Researcher: The target is an MmcB-related DNA repair protein from Alphaproteobacteria: MSEARSDKGTRLARGVQLLLHQMGYDSLTEVKLRIRRRVDVMGINDKGRIIVVEVKSGPADFRVDEKWTDYLEFCDEFYFAVDTDFPKDLLPEAQGLIVADNFGGAILRASADFNLNAARRRNVTLRFARIAARRLLDFENPMKEKFNVF

Our starting minibinder has 73 residues: MRFDFFDSPYLRGFRPEDKREVRREAAPLIEIAEEVYEKEGLSPRDERQYRHAFRFLARMIADRQRRRLAERR

Modelled complex:
């Protein structure tokens, strides 16, 4: 159950990252925000604009509790991303919409500009950079055990 | 509409009945894009964005239909 949803969600997230790259945004998946929430994809471009994307891989993934509204304070643009099978009627109609698969994506409905303020932009940008650096270190040094056995 | 979904190169090789099935699957997403695209005053940039979306939808759904046809053999 969760494995199948995880696989589709992973493929959608990859397609979103490829779309963002084409738009000039470098992105990470699973970015933990200060508010105890984790965004599925976050991208940053060369002007410091920030896009957040929430991936919806199936009806069981739908969230009605408005937790995604907290993400609007941490980005300039916000999108839901779905594939062709997702029942789009479950999504808020006012928000941006991306359709994606494992090979890319396209914007079907543009996002509003949420005008991220300067203080939050600095904080989100720093958090993004530190996460990227940590993941790069782990990728380059995949050792699980430390030398501190001594 | 300026974009003809069935003139997409991604649908080359489909029989007419398979193209019709692709159109049926795409319809809900096409309706979203058309609602925005039919808005009066859309800039040329906005039109390019939605043309890209239609082409991507065509590719996405055509690829999916090809997989289905291969599985049914």
């Amino acid at each position: 159950m969760s494995e199948a949803r995880s696989d589709k969600g992973t493929r959608l997230a990859r397609g979103v990252q490829l779309l963002l790259h084409q738009m000039g945004y470098d992105s990470l998946t699973e970015v933990k925000l200060r508010i105890r929430r984790r965004v599925d994809v976050m991208g940053i471009n060369d002007k410091g604009r920030i896009i957040v994307v929430e991936v919806k891989s199936g009806p069981a993934d739908f969230r009605v509790d408005e937790k995604w509204t907290d993400y609007l304070e941490f980005c300039d643009e916000f999108y839901f991303a779905v594939d062709t099978d997702f029942p789009k009627d479950l999504l808020p109609e006012a928000q941006g919409l991306i359709v994606a698969d494992n090979f890319g994506g396209a914007i079907l409905r543009a996002s509003a500009d949420f005008n991220l303020n300067a203080a939050r932009r600095r904080n989100v940008t720093l958090r993004f950079a530190r996460i990227a650096a940590r993941r790069l270190l782990d990728f380059e040094n995949p050792m699980k055990e430390k030398f501190n056995v001594f | 509409m300026r974009f003809d979904f069935f003139d997409s190169p991604y649908l080359r090789g489909f029989r007419p009945e398979d193209k019709r099935e692709v159109r049926r699957e795409a319809a809900p997403l096409i309706e979203i894009a058309e609602e925005v695209y039919e808005k009066e005053g859309l800039s040329p940039r906005d039109e390019r964005q939605y043309r890209h979306a239609f082409r991507f939808l065509a590719r996405m759904i055509a690829d999916r239909q090809r997989r289905r046809l291969a599985e049914r053999r």

Where does it sit?

Modeller: Every structure and binding outcome here is computed, not measured. The binder's second helix lies across target strand residues V99 to L108, using H52, F56, L57 and M60, while its R59 and R64 form salt bridges with target D101 and D85. From the first helix, L29 meets target T84 and L108, and P28 and I32 meet target K88.

Researcher: Call the best design so far the template. Categorise F56->D with R59->N: affinity-enhancing, reducing or neutral?

Modeller: Affinity-reducing, by prediction. The candidate has no reliable placement. It gives up a ring lying on target V99 and A106 and the bridge to target D101, and the new acid may repel that aspartate.

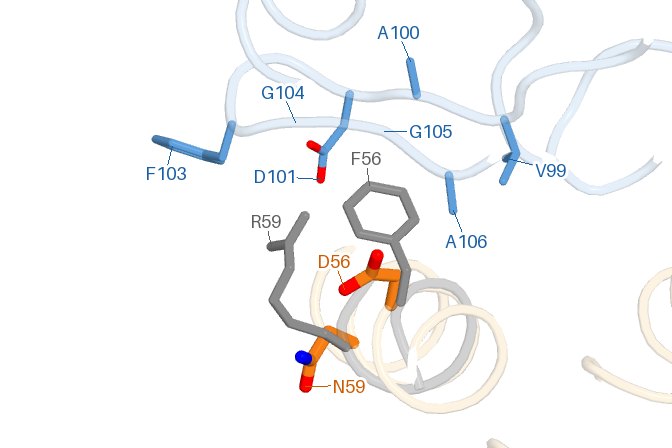
F56->D and R59->N overlaid on the earlier pose near target V99, D101 and A106, with old side chains gray, new ones orange and target residues blue. Only one of the repeated predictions is pictured each time, with dashes for its possible hydrogen bonds; the discussion ignores those that don't recur across predictions.

Researcher: Would a candidate with E31->V, H52->R and I61->M bind weaker or stronger?

Modeller: Stronger, as modelled, so it becomes the template. Binder position 31 stays free of steady contact, 52 leaves target A106, and 61 still touches target T84. These contacts don't explain the gain.

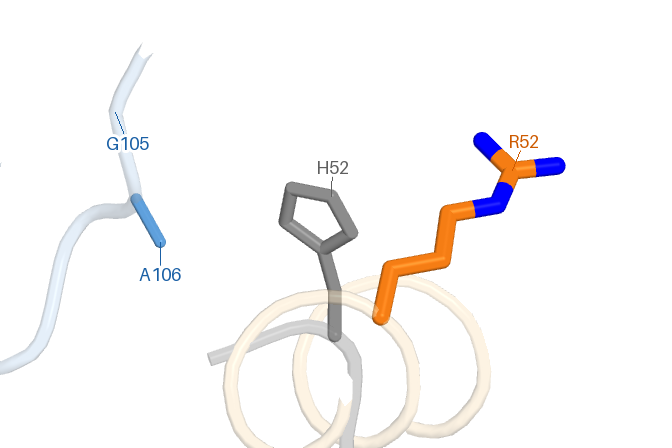
H52->R beside target G105 and A106.

Researcher: Does L42->P with A53->G strengthen or weaken the complex?

Modeller: It is predicted to weaken it, leaving the binding mode uncertain. Binder loop residue L42 has no stable contact, and A53 only grazes target A106 and I107. Glycine may loosen the second helix, or proline may distort the loop.

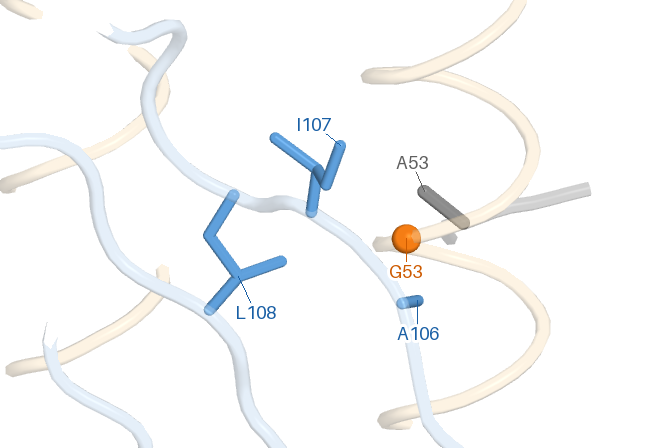
A53->G beside target A106, I107 and L108.

Researcher: Would adopting P28->H, R59->P and R64->I improve our hit?

Modeller: No, a large predicted setback, with no dependable pose. The template uses these positions to touch target K88 and pair with target D101 and D85. Both positive charges go, and a mid-helix proline probably disrupts the backbone too.

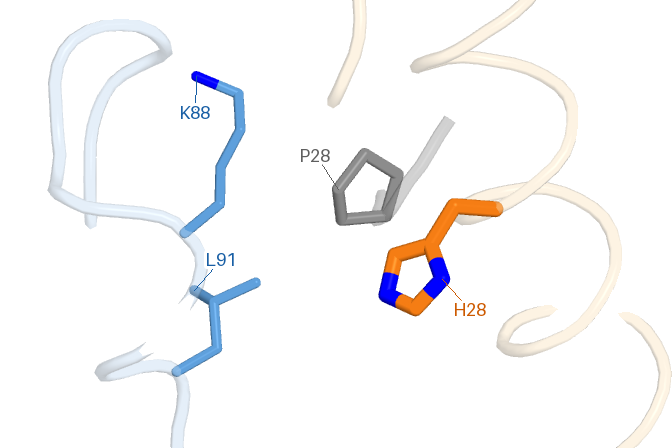
P28->H overlaid on the earlier pose near target K88 and L91.

Researcher: How would you categorise F56->Q?

Modeller: Greatly affinity-enhancing in the prediction, and our new template. Phenylalanine rests on target G104, G105 and A106. With glutamine the binder shifts, and the side chain touches target L19 and A106 and hydrogen-bonds to the backbone of target I107. An amide can satisfy an exposed strand backbone as phenylalanine cannot, which plausibly explains the gain.

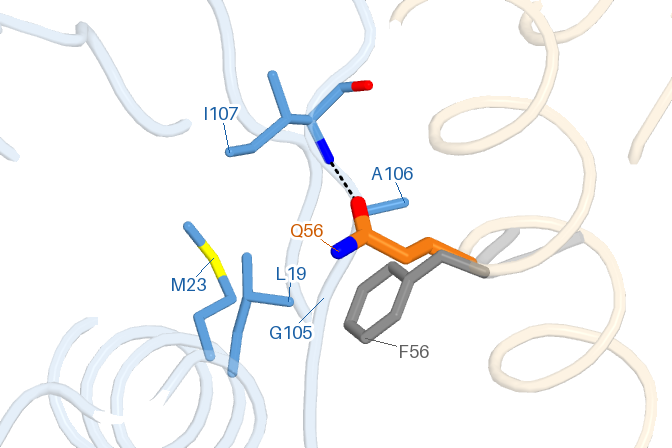
F56->Q near target L19, A106 and I107, with the old binder overlaid on the new pose.

Researcher: Would F54->A with R67->H bind weaker or stronger?

Modeller: Roughly equal, as computed, so the template stays. Binder position 54 has no steady contact either way. H67 keeps target F103 but loses arginine's bridge to target D101. New contacts from binder M60 to target G104 and binder R64 to target F103 may compensate.

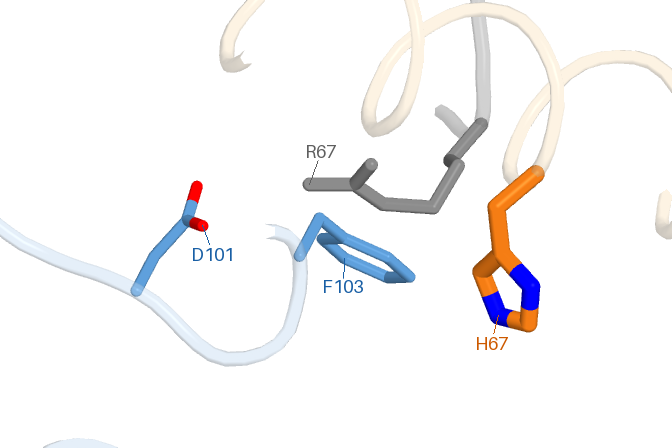
R67->H beside target D101 and F103.

Researcher: Does L57->F with R67->K strengthen or weaken the complex?

Modeller: It weakens it greatly in the model. F57 touches target A106 and L108 as leucine does, while K67 keeps target F103 without the D101 bridge. Binder I32 and Q49 also lose target L91 and A110. The bulkier ring might disturb the fit, but neither substitution is isolated.

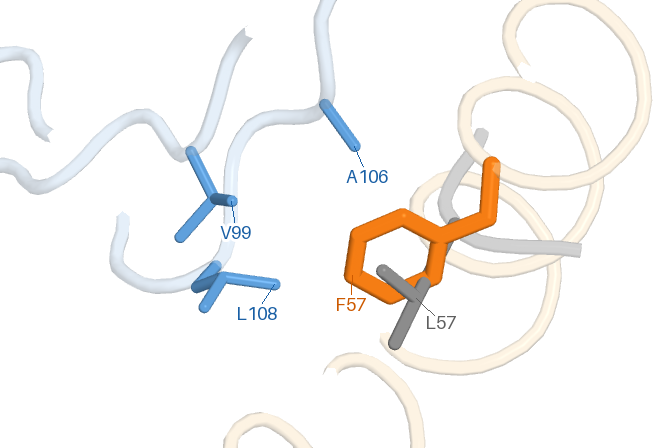
L57->F beside target V99, A106 and L108.

Researcher: Would swapping the template for R59->F improve our hit?

Modeller: No, a major setback is expected. Either side chain only brushes target Q22, yet binder I32, Q49 and L57 lose target L91, A110 and L108. This peripheral position may prefer a flexible, polar residue, though the local contacts don't show why.

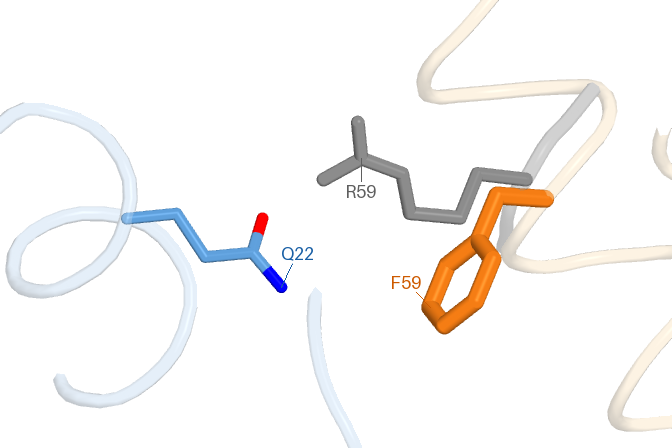
R59->F beside target Q22.

Researcher: Which category fits A53->L?

Modeller: Strongly affinity-reducing, as predicted. Alanine sits lightly against target A106 to L108. Leucine makes fuller contact with target I107, but binder Q49 loses target A110, and binder I32 trades target L91 for L97. The extra bulk probably props the helix away from the strand.

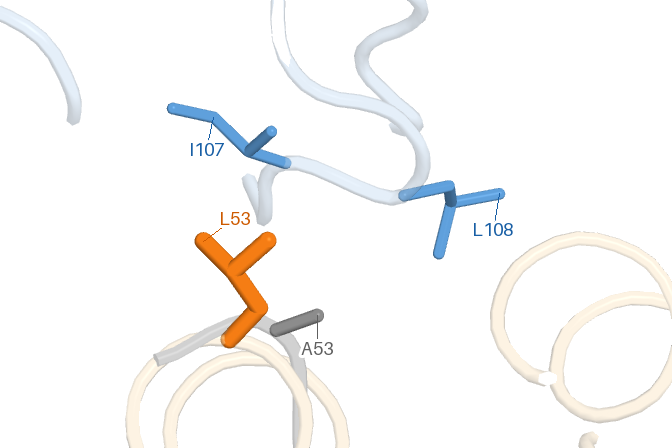
A53->L beside target I107 and L108.

Researcher: Would A33->D with L57->M bind weaker or stronger?

Modeller: Weaker, the prediction says, and in a different pose. A33, in the binder's first helix, skims target L108, whereas D33 makes a backbone-to-backbone hydrogen bond with target F103. M57 keeps target A106 but loses L108. A charge beside that leucine may drive the rearrangement.

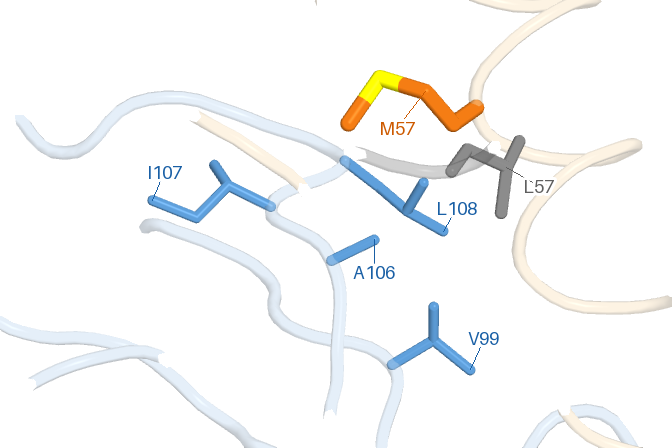
L57->M beside target V99, A106 and L108.

Researcher: What do L29->K and R67->K do to the complex?

Modeller: They weaken it sharply, as modelled. Binder L29 nestles against target T84, V99 and L108; lysine keeps T84 but leaves the hydrophobic pair to bridge target D101. K67 loses its position's D101 bridge and lies near the positive target R14. The new ion pair apparently cannot repay these costs.

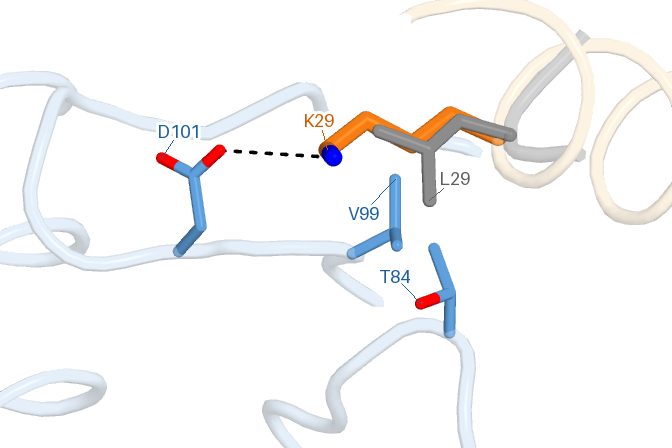
L29->K near target T84, V99 and D101, with the old binder overlaid on the new pose.

Researcher: Would moving to G41->P with R67->H improve our hit?

Modeller: Yes, a predicted improvement, and both enter the template. H67 again keeps target F103 and drops the D101 bridge, while binder M60 gains target G104. Position 41 has no steady contact before or after. Since R67->H is neutral alongside F54->A, proline may help by stiffening the binder's loop, but no candidate tests it alone.

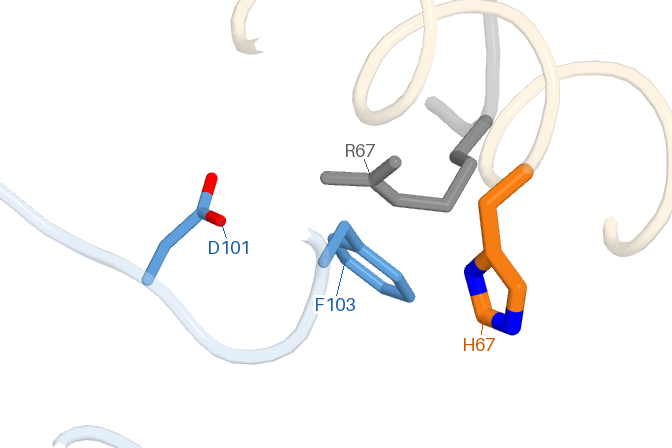
R67->H with target D101 and F103.

Researcher: Categorise V31->Y, Q56->Y and M60->L together.

Modeller: Heavily affinity-reducing, by prediction. The pose shifts, and position 31 loses its faint touch on target K88. Y56 hydrogen-bonds to target D101 and G104 instead of the I107 backbone. L60 touches only target D101, where methionine covers V99, A100, G104 and G105. The replacement bonds seem a poor trade, though the blame cannot be divided.

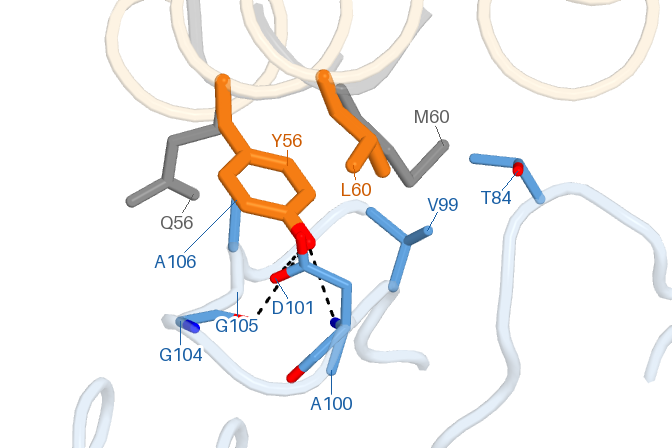
Q56->Y and M60->L near target V99, D101 and G104, with the old binder overlaid on the new pose.

Researcher: Would Q56->R bind weaker or stronger?

Modeller: Far weaker, we would expect, and no convincing pose emerges. Glutamine fits against target L19 and A106 while bonding to the I107 backbone. Arginine also donates hydrogen bonds, but its length and charge probably suit that spot badly.

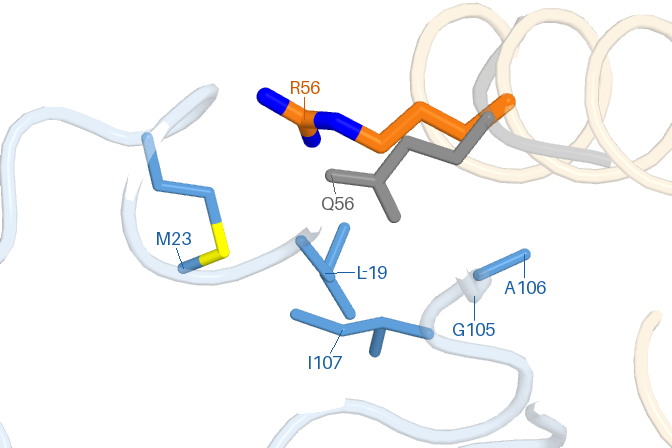
Q56->R beside target L19, A106 and I107.

Researcher: Does L57->E strengthen or weaken the complex?

Modeller: It weakens it severely in the prediction, which cannot place the binder reliably. Leucine rests on target A106 in a hydrophobic patch, where burying a carboxylate is likely to be costly.

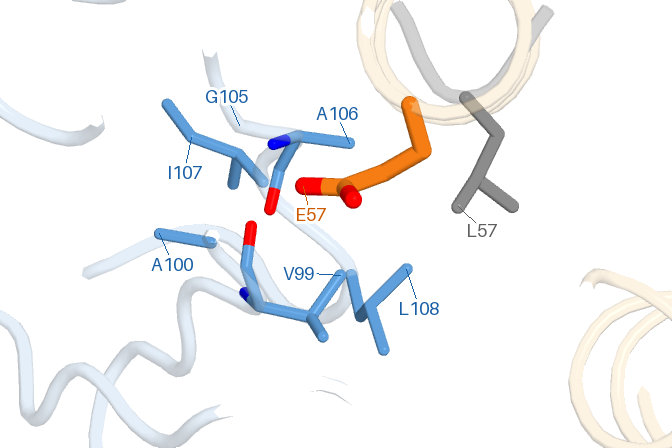
L57->E overlaid on the earlier pose near target V99, A106 and L108.

Researcher: Would A53->M improve on the template?

Modeller: No, a computed setback. Methionine presses on target L108, which alanine only grazes, but binder I32, Q49 and R52 lose target L91, A110 and I107. As with leucine, a larger side chain here seems to cost contacts elsewhere.

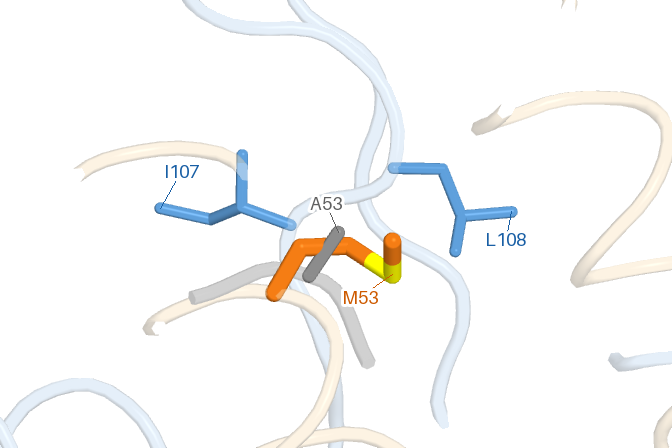
A53->M beside target I107 and L108.

Researcher: Where does R64->H fall?

Modeller: Strongly affinity-reducing, as modelled. Arginine hydrogen-bonds to target T84 and now bridges target D101. Histidine hydrogen-bonds to D101 and touches target F103, but loses T84 and the ion pair. It is probably too short and too weakly charged to substitute.

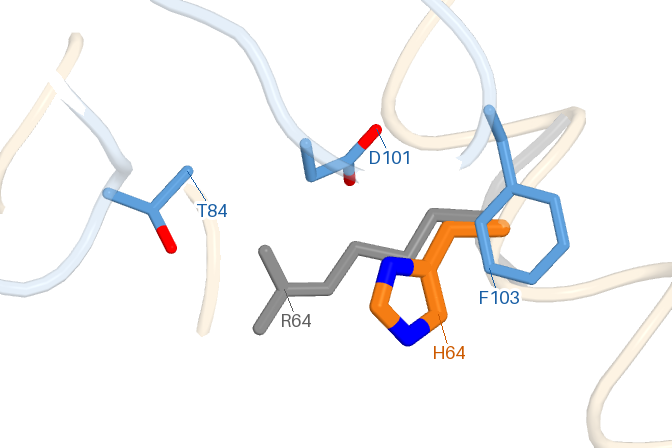
R64->H beside target T84, D101 and F103.

Researcher: Would Y37->N, L57->V and D63->Q bind weaker or stronger?

Modeller: Much weaker, by prediction. N37 loses tyrosine's light touch on target L108 to A110, V57 hardly reaches target A106, and position 63 still just skirts target F103. Shortening binder residues 37 and 57 may leave gaps, though none of these substitutions is tested singly.

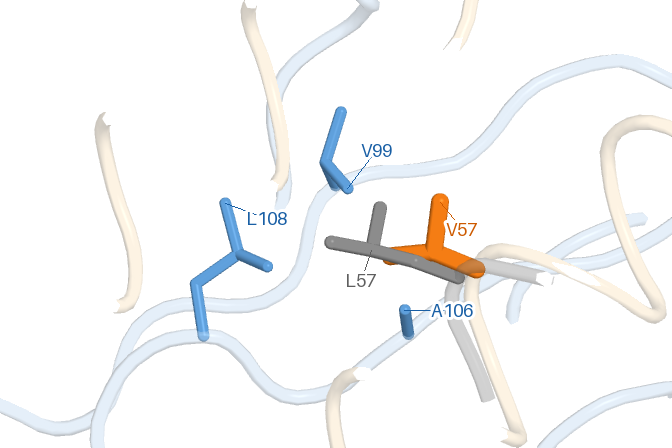
L57->V beside target V99, A106 and L108.

Researcher: Does F5->I with L42->P strengthen or weaken the complex?

Modeller: It is predicted to weaken it greatly. Neither binder loop position has a steady contact in the template. I5 still has none, while P42 meets target F147 in a shifted pose that loses contacts with target L91, I107 and R109. Both candidates containing P42 fare worse, suggesting an unhelpful loop shape, but each carries another substitution.

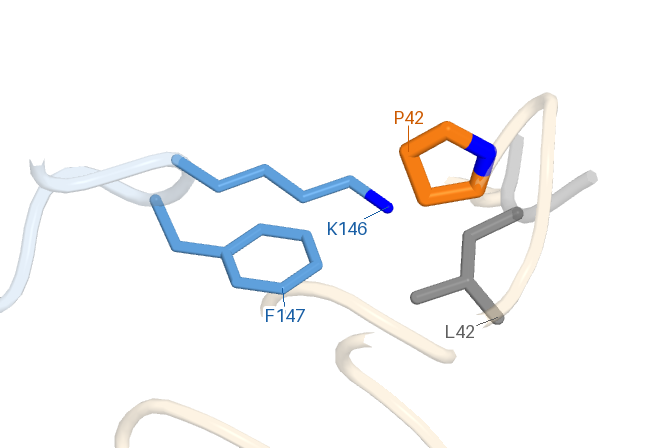
L42->P near target K146 and F147, with the old binder overlaid on the new pose.

Researcher: Which design comes out best overall?

Modeller: The template carrying E31->V, G41->P, H52->R, F56->Q, I61->M and R67->H. It is predicted to bind far better than the start, with a confidently modelled interface. Its sequence is: MRFDFFDSPYLRGFRPEDKREVRREAAPLIVIAEEVYEKEPLSPRDERQYRRAFRQLARMMADRQRHRLAERR

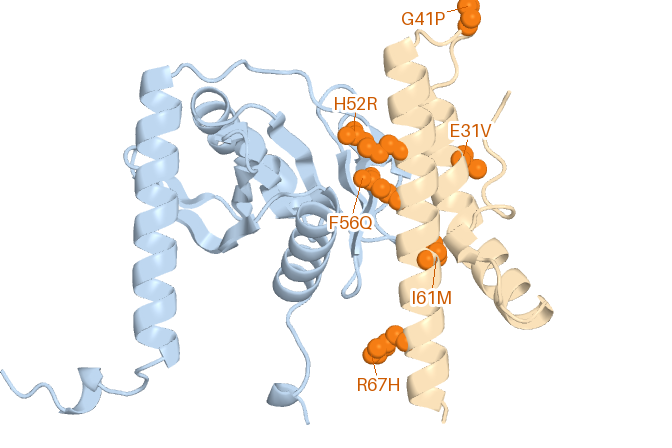
The final complex, with the target pale blue, the binder pale orange and side chains that differ from the start as orange spheres.

Researcher: What does this target want from a binder?

Modeller: The predictions favor a helix lying close along the target's strand. On the binder, that means glutamine at 56 to bond with the target I107 backbone, a small alanine at 53, leucine at 57 against target A106, and methionine at 60 over target V99, A100, G104 and G105. Arginine at 64 supplies reach and charge for target T84 and D101, and arginine is preferred to phenylalanine at 59, beside target Q22.

In the binder's first helix, they favor hydrophobic L29 against target T84 and V99, and I32 against target K88, L91 and L108. They disfavor extra bulk at 53, an acid at 57, arginine or aromatics at 56, and histidine at 64. Less certainly, because the substitutions come in groups, they also argue against charges at 29 or 33 and proline at 42 or 59.